# Review of a nanobody against a Euphorbiaceae dirigent protein

This site on a dirigent protein from the Euphorbiaceae poses a mixed chemical problem. Several phenylalanines lie among loops rich in charged and polar residues, so a binder has to cover greasy surface while accommodating groups that are costly to take out of water. All structures and binding outcomes here are predictions, with no affinity measurements behind them.

Target sequence: MKGKVFFTWVMILCVVKLNVQGEYHTETVPAIPMKEKITKLSFFYHVNLGGKIPTAVQIAQPNVTRDERQFLPFGTLFAVNNALRVGTKPTSKLIGRAKGLTLAASQEDDKHLILVNYQDIGFITGKFNGSSFIVCSRDPIFEPEHELAVVGGRQKLRMVTGFVKVQTVFIDFASGYGVFKYDVTLFQRLRLASSTDINQYDIV

Starting nanobody: QVQLQESGGGLVQAGGSLRLSCAASGSVNDIYVTTWYRQAPGKQREWVATMLVDGSTLYASSVEGRFTLSRDNAKNTVYLQMNSLKPEDTAVYYCNLVQSIYLYWGQGTQVTVSS

Residues are numbered sequentially along each chain, not by an antibody scheme. At the start, the binder's CDR3 pairs its backbone with the target's R69 and F71, while binder V33 and V98 rest against target F142 and F173. CDR1 reaches the target's K111, CDR2 its P144, and the framework its stretch from F170 to A174. Each design is made from the best design so far and compared with it.

1. With D30→Q + S100→D, the nanobody is expected to be a weaker binder than the start. In CDR1, Q30 gives up the salt bridge to target K111. In CDR3, D100 loses the serine's hydrogen bonds to the backbone of target Q107 and D110. Moving the negative charge along the binder apparently replaces neither interaction.

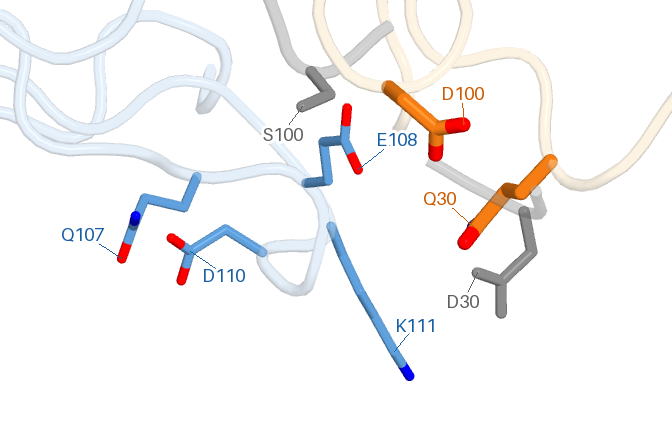
D30→Q + S100→D beside target Q107, D110 and K111, with old side chains gray, new ones orange and target residues blue. Throughout, dashed lines are the polar contacts of just the one model drawn; the description keeps to bonds found in a majority of the models.

2. I101→R + L103→F, both in CDR3, is expected to give a much weaker binder. R101 forms a salt bridge with target E108 but leaves Q70, L72 and P73, while binder F103 keeps the leucine's contacts. An added charge pair may not repay the lost packing, although the two mutations cannot be judged separately.

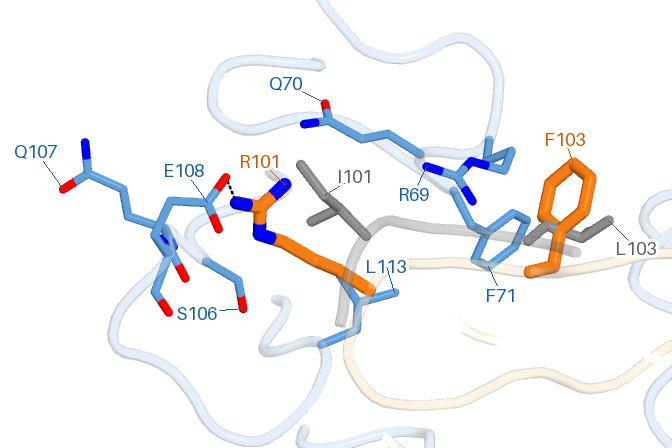
I101→R + L103→F with target R69, Q70, F71 and E108.

3. A much weaker binder is also expected from I31→F + I101→N. In CDR1, F31 leaves target K111 and H112 and only grazes F142 and P144. Binder N101 retains the backbone hydrogen bond to target F71 but none of the isoleucine's packing. Both loops lose side-chain contact, which probably explains the drop.

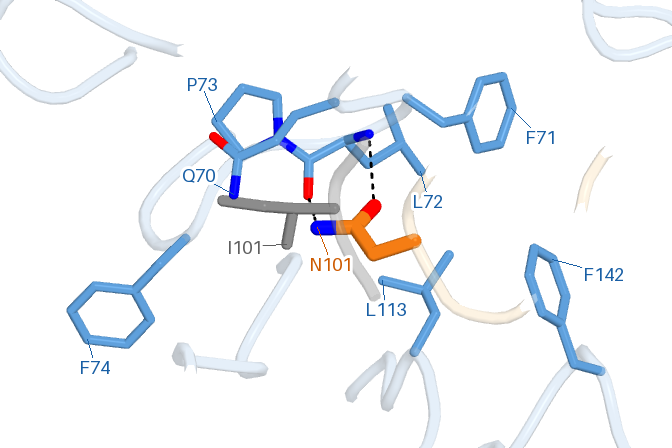
I101→N among target Q70, F71, L72 and P73.

4. The design carrying I31→Y + L52→E is expected to be a weaker binder, so the start remains the best design so far. Y31 stays against target K111 and H112 and adds a hydrogen bond to the histidine. In CDR2, E52 keeps target P144 but loses T168. A charge in place of leucine may be costly here, as may the loss of binder V33's contact with target F173.

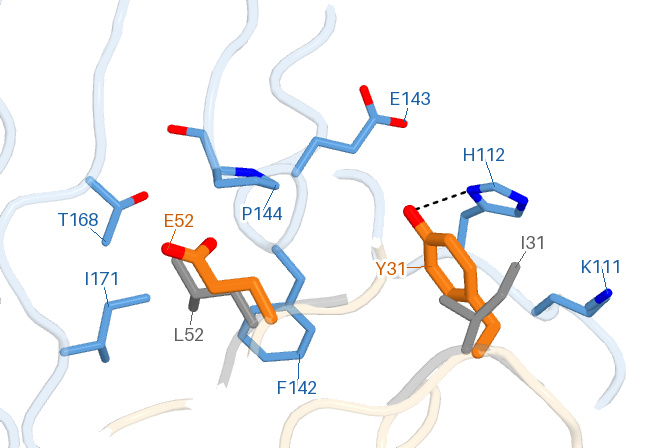
I31→Y + L52→E near target K111, H112, P144 and T168.

5. S100→Q + L103→M is expected to make a stronger binder, and both mutations are carried forward. Q100 hydrogen-bonds to the backbone of target E108 and D110. Binder M103 preserves the leucine's contacts and extends to target F173 and A174. Its flexible chain plausibly bridges these nonpolar surfaces, though the glutamine may share the credit.

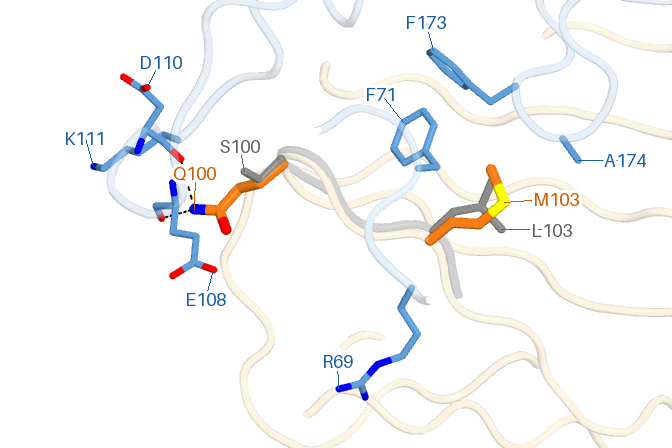
S100→Q + L103→M with target F71, E108, D110, F173 and A174.

6. After V33→F + I101→L, predicted binding is about the same, and neither mutation is kept. In CDR1, F33 meets target F142 and F173 as valine did. Binder L101 trades target Q70 and L72 for Q107 and L113. Both positions seem to tolerate these hydrophobic replacements, unless opposing effects cancel.

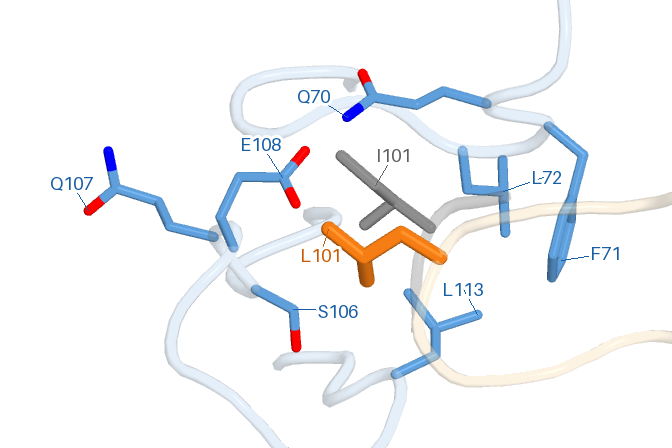
I101→L amid target Q70, L72, S106, Q107 and L113.

7. Combining V98→I + I101→R in CDR3 is expected to yield a weaker binder. I98 touches the same target phenylalanines as valine. Binder R101 loses target Q70 and L72 and picks up Q107, this time without a salt bridge. The arginine is the likelier cause, since its contacts change more.

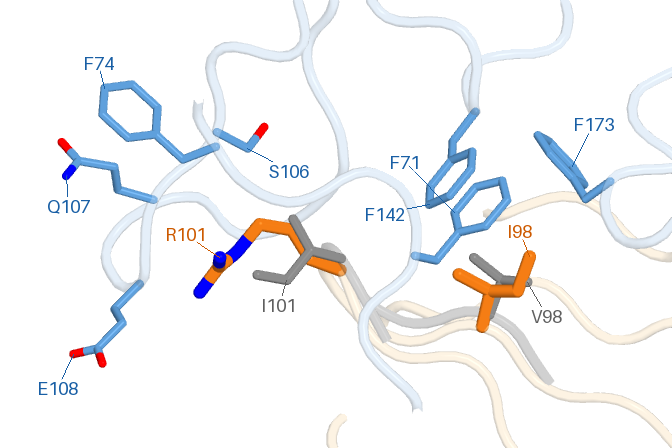
V98→I + I101→R with target F71, S106, Q107, F142 and F173.

8. The V33→M + D54→W design is expected to be a much weaker binder. M33 holds target F173 but loses F142, and W54 in CDR2 finds only the aspartate's partner, target P144. Binder I31 also comes away from target K111 and H112, and binder Y37 loses its hydrogen bond to target D172. The larger side chains may disturb the wider fit.

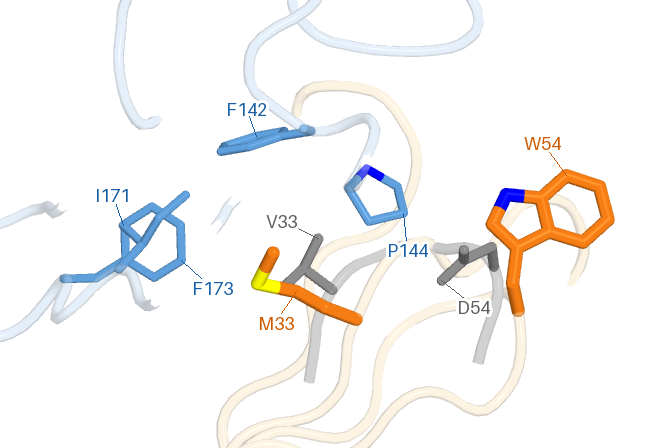
V33→M + D54→W beside target F142, P144 and F173.

9. With I31→Y + T50→M, a stronger binder is expected, and this becomes the best design so far. Y31 lies against target H112 and F142 and hydrogen-bonds to H112 and E143, which isoleucine's side chain cannot do. In CDR2, threonine hardly reached target I171, whereas M50 covers both I171 and F173. Since Y31 also appears in design 4, its partner mutation or the changed background probably matters.

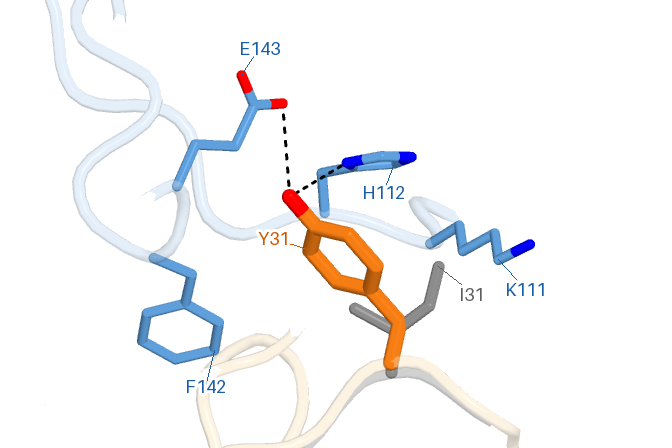
I31→Y with target K111, H112, F142 and E143.

10. V33→I + Q100→G is expected to produce a stronger binder, and both mutations are retained. I33 brings slightly more hydrocarbon to the same target residues, F142 and F173. Binder G100 gives up the glutamine's hydrogen bonds and makes only glancing contact, while neighboring I101 gains packing against target E108. The contacts do not clearly explain the gain; glycine may let CDR3 settle more comfortably.

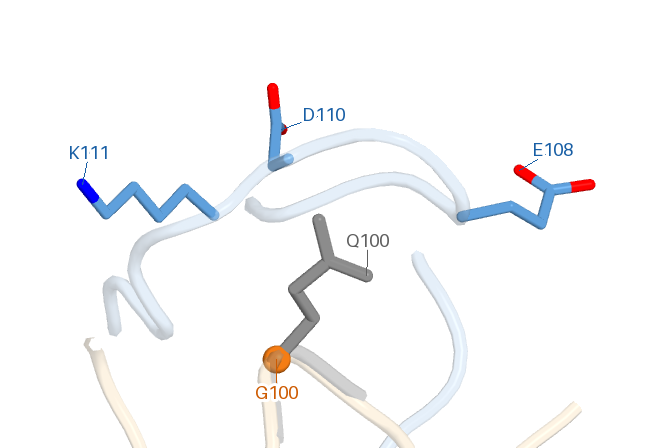
Q100→G next to target E108, D110 and K111.

11. A weaker binder is expected from I33→V + I101→R. The restored valine keeps the same partners. R101 makes a salt bridge with target E108 but again abandons Q70 and L72, and binder D30 loses its own salt bridge to target K111. Arginine has now fared poorly alongside different mutations, which suggests that it suits this position badly.

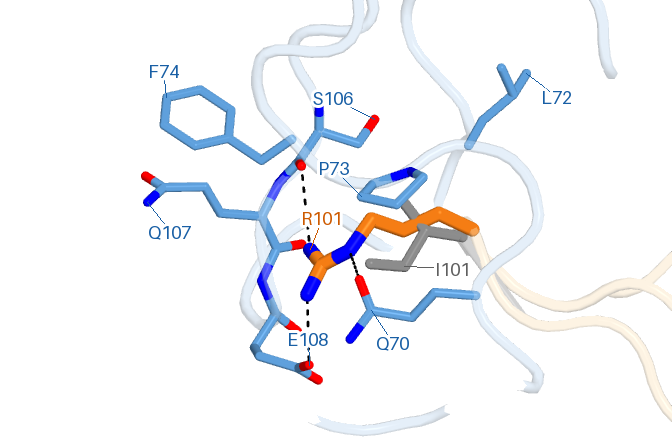
I101→R among target Q70, L72, S106, Q107 and E108.

12. The nanobody with D30→S + G100→D is expected to be a weaker binder. S30 has no lasting contact to replace the salt bridge with target K111, and binder D100, like glycine, only brushes the target. A carboxylate near target E108 and D110 may also be repelled. As in design 1, removing one aspartate cannot be separated from adding the other.

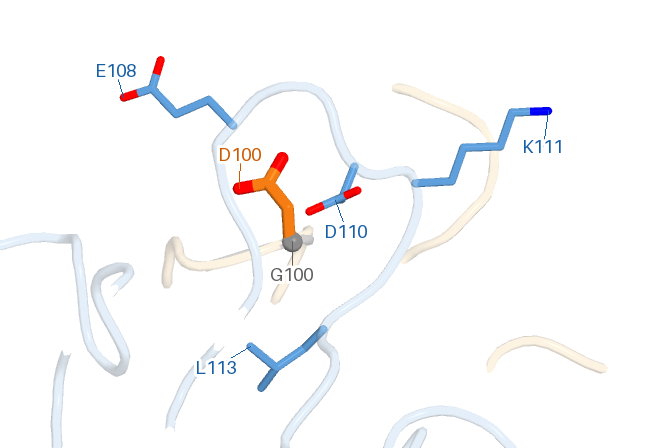
G100→D near target E108, D110, K111 and L113.

13. M50→T + M103→F is expected to give a weaker binder. T50 loses target F173 and scarcely reaches I171, whose backbone no longer hydrogen-bonds to binder W47. Binder F103 keeps target R69 and F71 but misses F173 and A174. Both mutations withdraw from target F173, supporting the idea that the methionines' reach is useful.

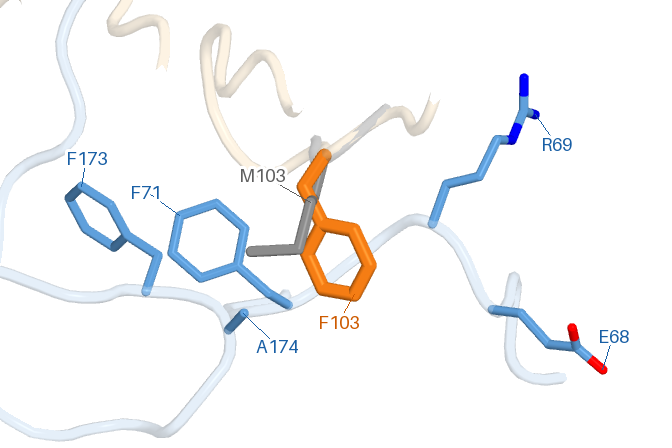
M103→F with target R69, F71, F173 and A174.

14. With Y31→S + I101→G, the design is expected to be a weaker binder. S31 touches only target K111, giving up H112, F142 and E143. Binder G101 keeps just the backbone hydrogen bond to target F71. Such small residues probably leave too much of the target's loop surface uncovered.

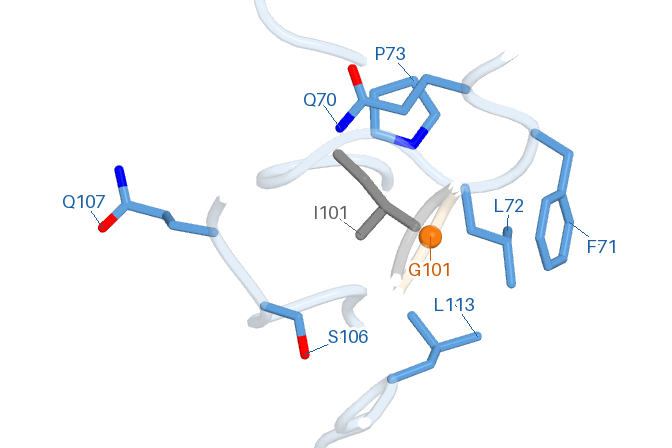
I101→G beside target Q70, F71, L72 and S106.

15. For Y31→N + M103→F, the expectation is a much weaker binder. Of the tyrosine's partners, N31 retains only target H112. Binder F103 lies along target R69, Q70 and F71 and no longer reaches F173 or A174. The salt bridge from binder D30 to target K111 also goes, and these accumulated losses may account for the size of the drop.

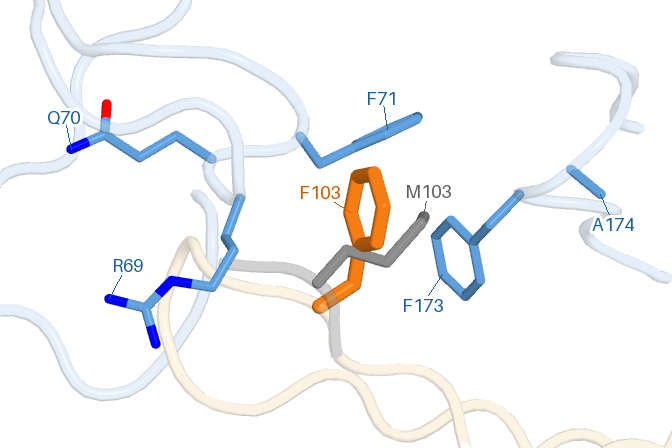
M103→F near target R69, Q70, F71 and F173.

16. Y31→Q + I101→T is expected to make a weaker binder. Q31 keeps target K111 and H112 but loses F142 and E143. Binder T101 still packs against target L72 and S106 and hydrogen-bonds to Q70, but binder Y102 loses its own bond to that glutamine. The rearranged hydrogen bonds seem not to compensate for reduced packing.

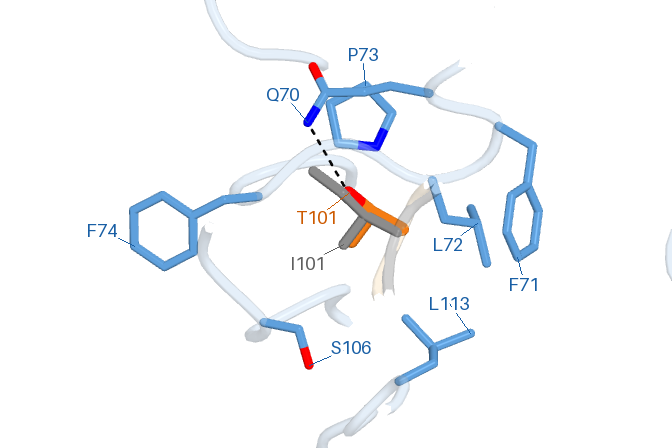
I101→T with target Q70, F71, L72 and S106.

The best design overall is design 10, which differs from the start by I31→Y + V33→I + T50→M + S100→G + L103→M. It is expected to be a much stronger binder than the start, and its interface is modelled with confidence.

Final sequence: QVQLQESGGGLVQAGGSLRLSCAASGSVNDYYITTWYRQAPGKQREWVAMMLVDGSTLYASSVEGRFTLSRDNAKNTVYLQMNSLKPEDTAVYYCNLVQGIYMYWGQGTQVTVSS

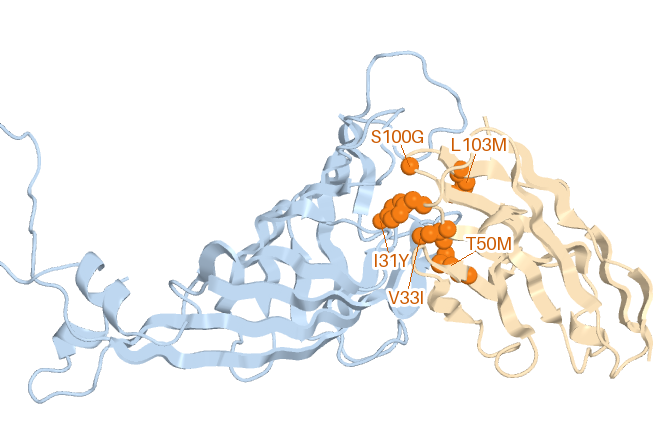
The whole final complex, with the target pale blue, the binder pale orange and side chains that differ from the start as orange spheres.

The predictions favor a binder that covers the target's F71, F142 and F173 with aliphatic side chains. Binder I33 and V98 supply compact, branched surfaces, while M50 and M103 have the length and flexibility to reach target F173. At binder position 101, they favor isoleucine against target Q70, L72 and S106, with leucine apparently tolerated. Glycine is preferred at binder position 100, at least together with I33.

The favored polar contacts have specific partners: binder D30 pairs with target K111, and binder Y31 combines ring packing with a hydrogen bond to target E143. The backbone bonds from CDR3 to target R69 and F71 persist throughout, so they appear to anchor the loop without distinguishing the designs.

On the binder, the predictions argue against arginine, small polar residues or glycine at 101, smaller polar replacements for Y31, phenylalanine at 103, and giving up D30 while adding aspartate at 100. Designs with F31, E52, or M33 together with W54 also fare poorly. Every mutation was tested as part of a pair, so these preferences are inferences, firmest where the pattern recurs with different partners.